# Shaping a minibinder for an AdoMet activation domain protein

The target is the AdoMet activation domain-containing protein of Desulfobulbus oralis.

Target sequence: MALQDSVVVAGLPLSFDLPALGRSLRIDSRPAFMKRLEKLAGEVRSLARPQGVARLFPLAVVDGEHTKIGDVIFTSALMVRNMGQLARAFPYLATEGPELAAWSEALGSVFDRMLASALREKTVLQYRDALEARVLEQYGIRQLSAMSPGSLALWPIEQQAELFELMAPVPDELQLTLSSAFLMKPEYSVSGIFFETEQKYYNCRLCPQANCRNRKAACQAG

Starting binder: MSELQKIARKILKELEGVEDPDEYFQKFGELLEKFGFTDPEELKDFMGELADVAEELEEKEKKQ

Structure prediction before any mutation:
């Protein structure tokens, strides 16, 4: 199917929690550094054209290691464990857009490029979060989880190519490409598959791992 | 003392007395280049070391 139900995020104003970002970068005690972060954040808000797209596809388990989503087969026993009872999934792509990489390379100091890197990451994550929220709303879903190629050994980064094939022609529309190492360009882009969780989700991506430290994380109703 | 902590102390010493924010930022950038910081991810790690050393030095000054 060349066209699927799509959820698109574009044109949302960016907002940054600069005090929190300054603390995480360990620069918050120096007013000169924080003033610089504020300046670069303003430049990002002006230049960035981030986007996110998710699409609905039918899902069926083929066997203990293979899942068919749309017309593409993914190889991951973990995917079968996480999604094997589901009939649909929402592959997605989100990106900082093509504008910020050249801007960041033109910055004259490594300190400015460090600040830019942090702002670019927050940019794409803000759009990924907005995209997830719109998928929840559009399809009346209470809870989503996500998996990404390369985040765990059981779903290798090489299957980013299959995700791009599945999402075609969205990668071209978002100006996303894959390197020979299967990494996205622009660098601050994210990919994965949103999937429905019917039980209260504890946000434990490594639930097969005994004694996960982050069990009962943000998805706990408490 | 780690090599990064030695570098952090040298940088903070060179910045002593620099109160103008623009001058501070300019000199900090020059020092980072002098000590070979060219990778933003490396610098992110170093900023933790720099902050730790700065806090240590401030605590010593308060006790004098």
């Amino acid at each position: 199917m060349a066209l699927q139900d799509s959820v698109v995020v574009a044109g949302l104003p960016l907002s940054f929690d600069l005090p929190a970002l300054g603390r995480s970068l360990r620069i918050d005690s120096r007013p000169a550094f924080m003033k610089r972060l504020e300046k670069l954040a303003g430049e990002v808000r002006s230049l960035a054209r981030p986007q996110g797209v998710a699409r609905l596809f039918p899902l069926a388990v083929v066997d203990g290691e293979h899942t068919k989503i749309g017309d593409v087969i993914f190889t991951s026993a973990l995917m079968v464990r996480n999604m094997g009872q589901l009939a649909r999934a929402f592959p997605y792509l989100a990106t900082e857009g093509p504008e910020l990489a050249a801007w960041s390379e033109a910055l004259g100091s490594v300190f400015d490029r460090m600040l830019a890197s942090a702002l670019r990451e927050k940019t794409v994550l803000q759009y990924r979060d907005a995209l997830e929220a719109r998928v929840l709303e559009q399809y009346g879903i209470r809870q989503l989880s996500a998996m990404s190629p390369g985040s765990l050994a059981l779903w290798p980064i090489e299957q980013q190519a299959e995700l791009f094939e599945l999402m075609a022609p969205v990668p071209d529309e978002l100006q996303l490409t894959l390197s020979s190492a299967f990494l996205m360009k622009p660098e601050y882009s994210v990919s994965g598959i949103f999937f429905e969780t019917e039980q209260k989700y504890y946000n434990c991506r490594l639930c097969p791992q005994a004694n996960c430290r982050n069990r009962k994380a943000a998805c706990q109703a408490g | 003392m780690s090599e990064l902590q030695k570098i952090a102390r040298k940088i903070l010493k060179e910045l002593e007395g620099v109160e103008d924010p623009d001058e501070y930022f300019q000199k900090f950038g020059e020092l980072l280049e002098k000590f070979g910081f060219t990778d933003p991810e490396e610098l992110k790690d170093f900023m933790g070391e720099l902050a730790d050393v700065a806090e240590e030095l401030e605590e010593k000054e308060k006790k004098q």

The structures here are computed rather than measured, so every effect on binding is a prediction.

## The hydrophobic patch and its border

Step 1. The starting binder is our template, the best design so far. Its Glu33 grazes target Gly108, and its Met47 rests against target Phe33, Phe111 and Met114. With lysine in place of Glu33 and phenylalanine in place of Met47, does it bind better or worse?

Result: Far worse, by prediction. The binder can no longer be placed reliably. A rigid ring may fit poorly where methionine bends, but either substitution could be responsible.

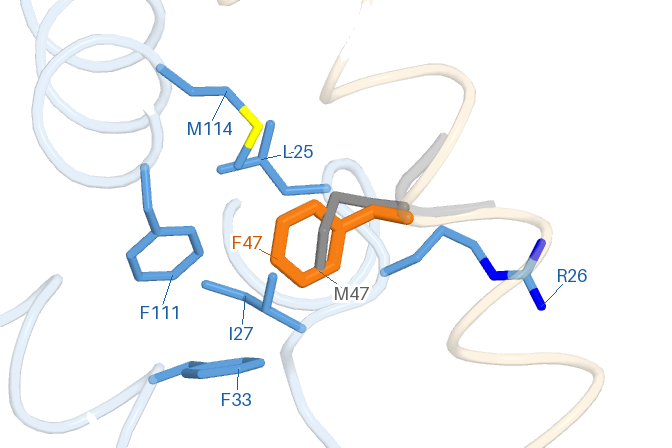
Phenylalanine (orange) in place of Met47 (gray), with target Phe33, Phe111 and Met114 in blue. Only one of the repeated predictions is pictured each time, with dashes for its possible hydrogen bonds; the text counts only contacts that most of the models share.

Step 2. Phe37, in a binder loop, only brushes target Val110. Does serine in its place strengthen or weaken the complex?

Result: It weakens the modelled complex. Ser37 makes no lasting contact, and although new contacts form elsewhere, binder Pro40 leaves target Val110, Arg113 and Met114. The ring may support the binder's own loop.

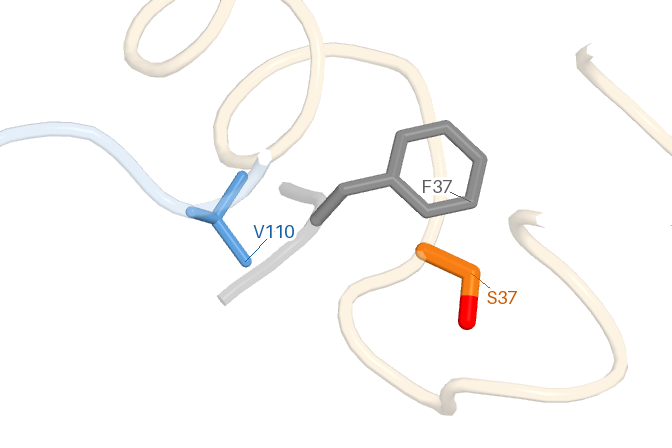
Serine in place of Phe37, with target Val110.

Step 3. Binder Leu32 lies against target Val110. Is aspartate in its place a gain, a loss or neutral?

Result: A large predicted loss. Asp32 hardly reaches target Val110 and Phe111. A short, charged side chain probably suits this oily surface poorly.

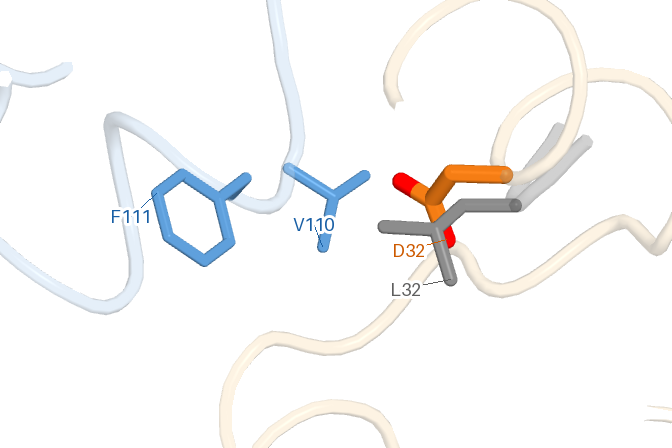
Aspartate in place of Leu32, with target Val110 and Phe111.

Step 4. Pro40, in the binder's third helix, meets target Val110, Arg113 and Met114. Does lysine in its place favour or disfavour binding?

Result: It favours predicted binding, and Lys40 enters the template. The binder shifts, and the lysine forms a salt bridge with target Glu187 and a hydrogen bond to target Tyr188. Binder Asp22 also pairs with target Arg36, and the Phe25 backbone hydrogen-bonds to target Ser109. These polar links plausibly outweigh some lost packing on target Met114.

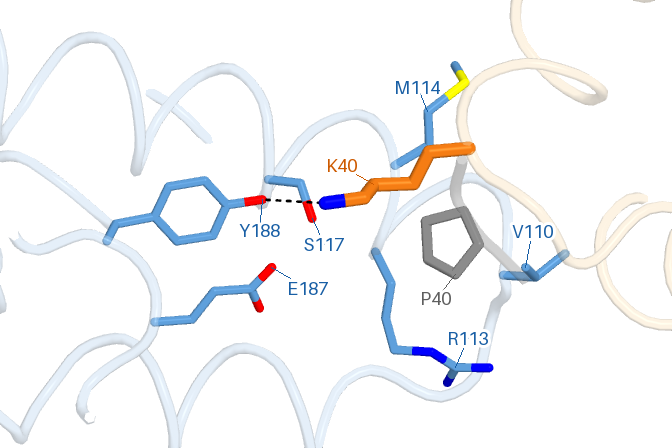
Lysine in place of Pro40, with target Met114, Glu187 and Tyr188.

## The charged flanks

Step 5. Binder Glu33 now touches target Val110 and pairs with target Arg113, while binder Ala51 skims target Arg26, Ser29 and Arg30. What do leucine in place of Glu33 and lysine in place of Ala51 do to affinity?

Result: They sharply lower predicted affinity. Lys51 pairs with target Asp28, but Leu33 has no steady partner. The new salt bridge apparently cannot repay what is lost, though neither substitution is tested alone.

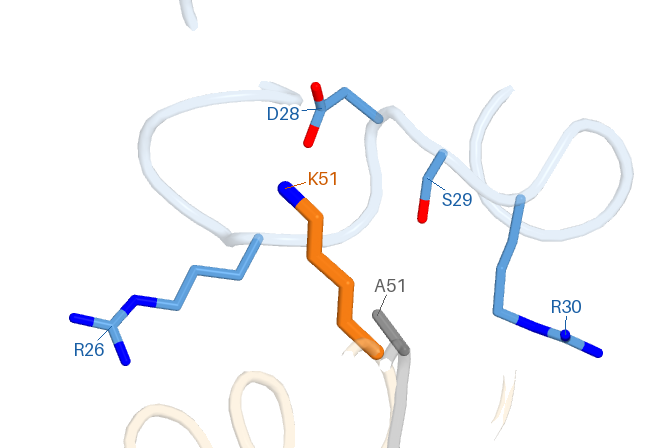
Lysine in place of Ala51, with target Arg26, Asp28 and Arg30.

Step 6. Binder Pro21 grazes target Arg36, and binder Lys44 leans on target Leu25. Is binding better or worse with alanine in place of Pro21 and arginine in place of Lys44?

Result: Worse; predicted binding drops. Ala21 makes no stable contact. Arg44 adds packing and a salt bridge with target Glu121, but approaches target Arg213. That repulsion, or losing proline's rigidity, may be the cost.

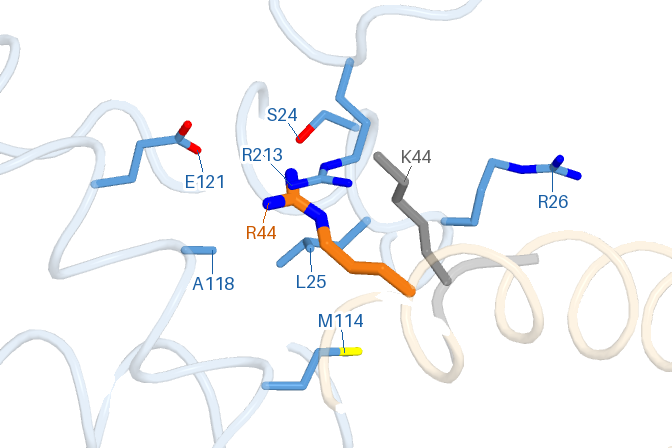
Arginine in place of Lys44, with target Leu25, Glu121 and Arg213.

## Around the target's Phe33 and Phe111

Step 7. Binder Lys44 still touches target Leu25, and binder Met47 contacts target Arg26, Ile27, Phe33 and Phe111. Do leucine in place of Lys44 and tyrosine in place of Met47 strengthen or weaken the complex?

Result: Neither, as computed, so the template stands. Leu44 keeps the same partner, perhaps mimicking lysine's hydrocarbon stem. Tyr47 keeps methionine's partners except target Phe33.

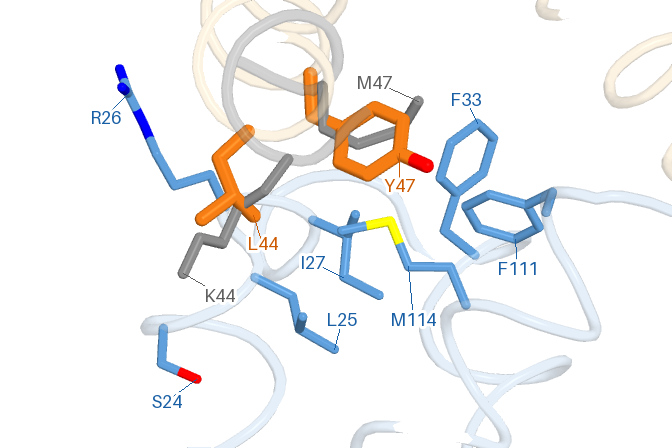
Leucine in place of Lys44 and tyrosine in place of Met47, with target Leu25, Ile27 and Phe111.

Step 8. Now pair tyrosine in place of that same Met47 with tryptophan in place of Phe37, which brushes target Val110. Gain, loss or neutral?

Result: A large predicted loss. Tyr47 still packs, but Trp37 finds no steady contact, and binder Leu32 leaves target Val110. Since serine there also hurts, suspicion falls on position 37, although Leu44 could be masking a cost of tyrosine in step 7.

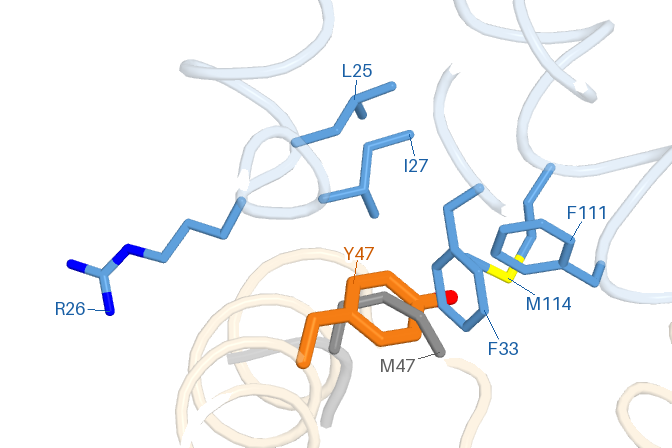
Tyrosine in place of Met47, with target Arg26, Ile27, Phe111 and Met114.

Step 9. Binder Phe25 sits among target Ala32, Phe33, Arg36 and Phe111, its backbone hydrogen-bonded to target Ser109. Binder Ala54 touches target Arg30. Do histidine in place of Phe25 and isoleucine in place of Ala54 favour or disfavour binding?

Result: They strongly disfavour predicted binding, and no dependable arrangement emerges. Burying a polar histidine may be costly, but the bulkier Ile54 could contribute.

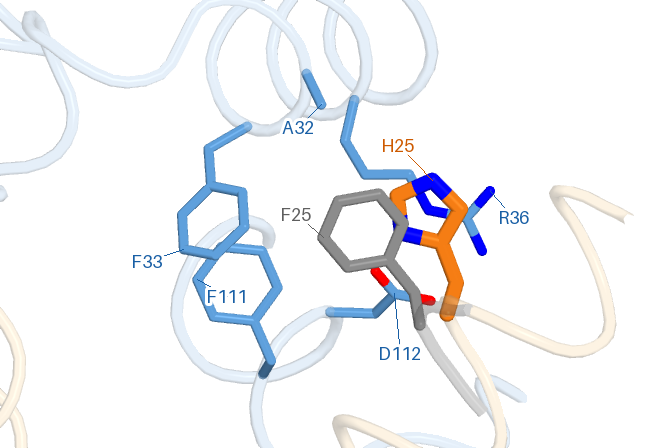
Histidine in place of Phe25, overlaid on the template's pose, with target Ala32, Phe33, Arg36 and Phe111.

## Along the binder's second and third helices

Step 10. What does glutamate in place of Ala54, which rests on target Arg30, do to affinity?

Result: It lowers expected affinity. Glu54 forms a salt bridge with that arginine, while binder Met47 trades target Phe33 for Met114. An exposed ion pair may be worth less than the packing it disturbs.

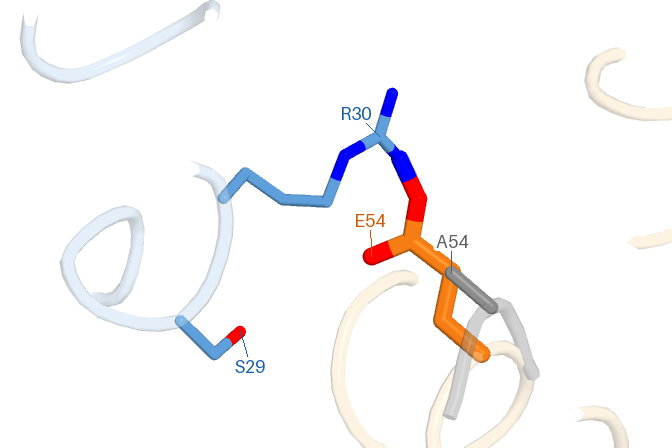
Glutamate in place of Ala54, with target Ser29 and Arg30.

Step 11. Binder Lys40 holds target Glu187 and Tyr188. With alanine in its place, is binding better or worse?

Result: Far worse, by prediction. Ala40 touches only target Met114. The binder shifts and also loses its polar links to target Arg36 and Ser109, suggesting that lysine anchors the template's arrangement.

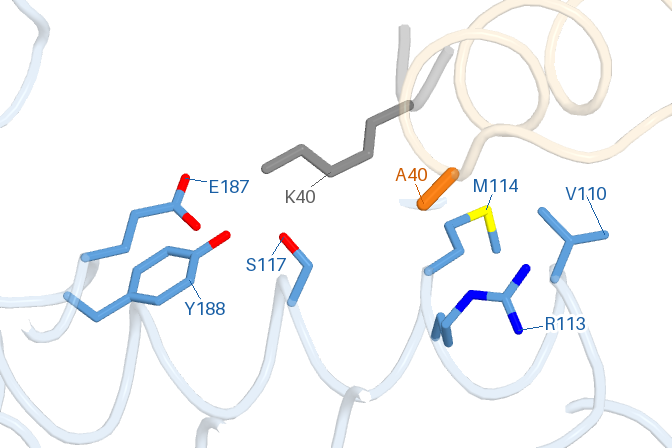
Alanine in place of Lys40, with target Met114, Glu187 and Tyr188.

Step 12. Take alanine in place of Lys40 again, and add valine in place of Phe25, the ring lying against target Ala32, Phe33, Arg36 and Phe111. Does the pair strengthen or weaken the complex?

Result: It strengthens the modelled complex, and both substitutions enter the template. Val25 keeps the ring's packing partners, though not the backbone hydrogen bond, and Ala40 meets target Met114. Binder Glu33 lets go, but binder Pro21 gains target Ala32 and Lys35, and binder Tyr24 gains target Arg30. Comparison with step 11 credits valine, at least alongside Ala40. Its smaller size may let the second helix settle closer.

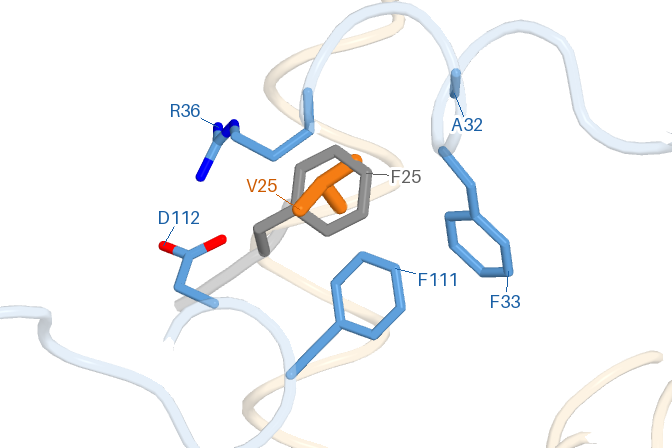
Valine in place of Phe25, with target Ala32, Phe33, Arg36 and Phe111.

Step 13. Binder Tyr24 covers target Arg30, Ala32 and Phe33, and binder Phe28 meets target Phe33 and Phe111. Are phenylalanine in place of Tyr24 and leucine in place of Phe28 a gain, a loss or neutral?

Result: A large predicted loss. Leu28 keeps the same partners, but Phe24 loses target Ala32 and binder Leu32 loses target Phe111. Exact shape probably matters here, though the two effects cannot be separated.

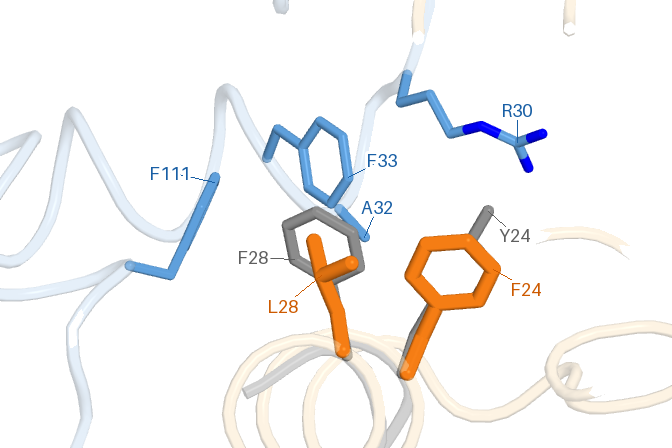
Phenylalanine in place of Tyr24 and leucine in place of Phe28, with target Arg30, Ala32, Phe33 and Phe111.

## The rim of the site

Step 14. Binder Pro21 touches target Ala32 and Lys35, and binder Ala40 touches target Met114. Do leucine in place of Pro21 and lysine in place of Ala40 favour or disfavour binding?

Result: Neither, by prediction, and the template stays. Leu21 adds target Pro31. Lys40 regains its salt bridge with target Glu187 but sits near target Arg120, so attraction and repulsion may cancel.

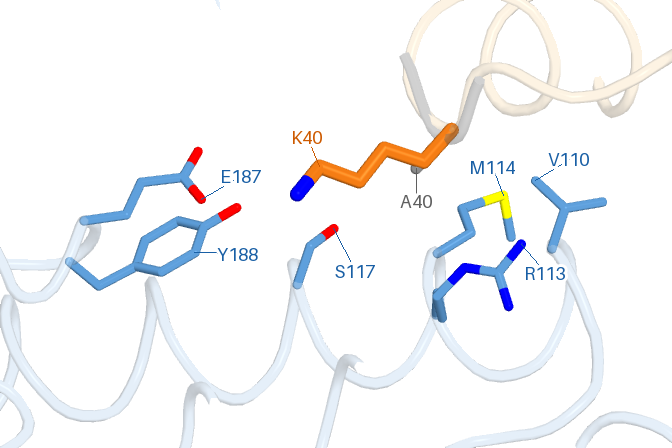
Lysine in place of Ala40, with target Met114, Ser117 and Glu187.

Step 15. Binder Asp39 and Glu41 skim target Val110 and Ser117, respectively. What do tyrosine in place of Asp39 and valine in place of Glu41 do to affinity?

Result: They leave predicted affinity about the same and are not kept. Tyr39 remains marginal and Val41 has no steady partner, so both positions seem peripheral.

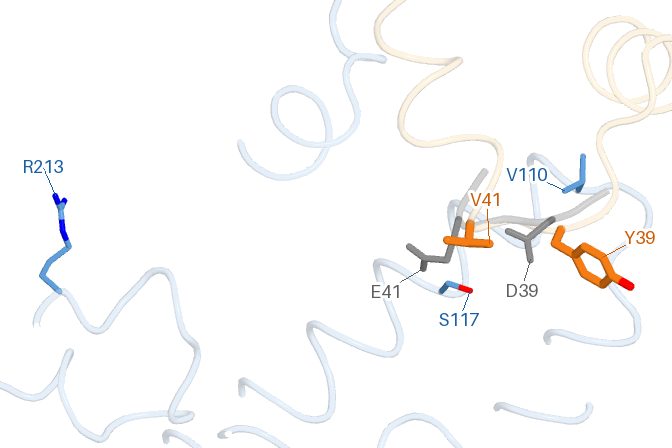
Tyrosine in place of Asp39 and valine in place of Glu41, with target Val110, Ser117 and Arg213.

Step 16. Binder Asp39 grazes target Val110, and binder Ala51 lies against target Arg26. Is binding better or worse with threonine in place of Asp39 and phenylalanine in place of Ala51?

Result: Worse; computed binding drops. Neither residue finds a new partner, and binder Met47 loses target Phe33. The added ring may nudge the helix aside.

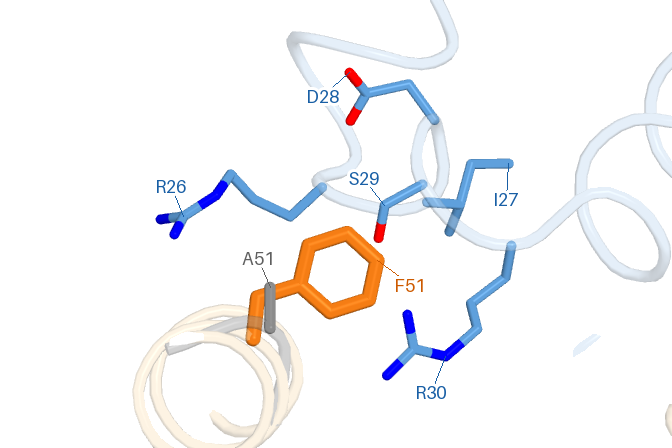
Phenylalanine in place of Ala51, with target Arg26, Asp28 and Arg30.

Step 17. Does phenylalanine in place of Ala51 alone, against target Arg26, strengthen or weaken the complex?

Result: It weakens the predicted complex. Phe51 still touches that arginine, but binder Asp52 loses its salt bridge to it. The ring is a liability by itself, probably through crowding.

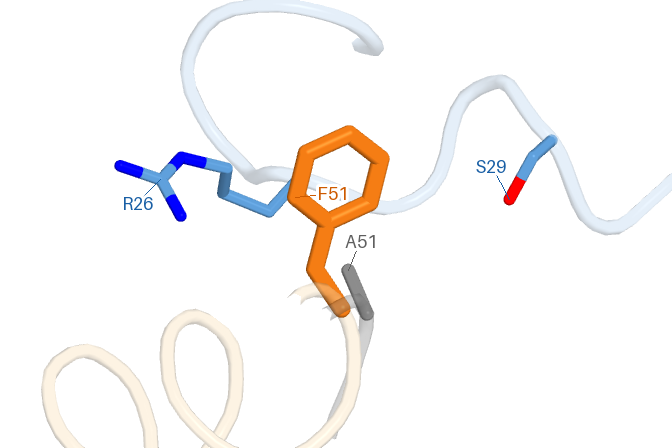
Phenylalanine in place of Ala51, with target Arg26 and Ser29.

## The whole interface

The best design comes from step 12, with valine in place of the original Phe25 and alanine in place of Pro40. It is predicted to bind far better than the start, through a confidently modelled interface.

Final binder: MSELQKIARKILKELEGVEDPDEYVQKFGELLEKFGFTDAEELKDFMGELADVAEELEEKEKKQ

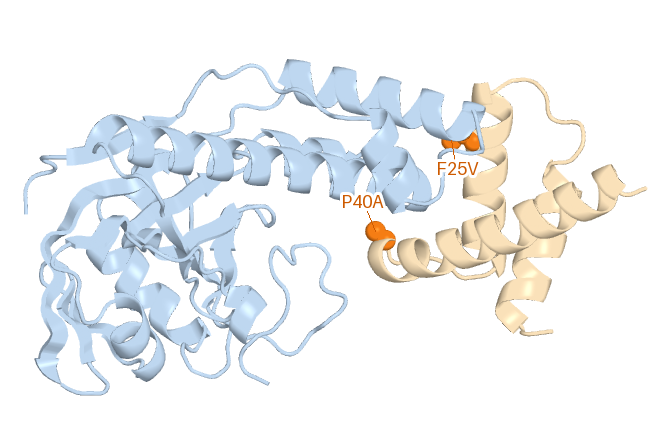
The final complex, with the target pale blue, the binder pale orange, and binder Val25 and Ala40 as orange spheres.

What does this target want? The predictions favour a hydrophobic face over target Phe33, Val110, Phe111 and Met114. The binder supplies it with aromatic Tyr24 and Phe28, compact Val25, aliphatic Leu32 and Leu43, and flexible Met47. Around that face, the binder's acidic Asp22, Asp52 and Glu58 pair with target Arg36, Arg26 and Arg30, respectively. Binder position 40 depends on context: lysine is favoured alongside Phe25, while alanine serves alongside Val25.

The predictions also favour keeping the binder's Phe37, despite its slight contact, and its small alanines at 51 and 54. They argue against aspartate at 32, against trimming Tyr24 and Phe28 together, and against assuming that an extra salt bridge will help.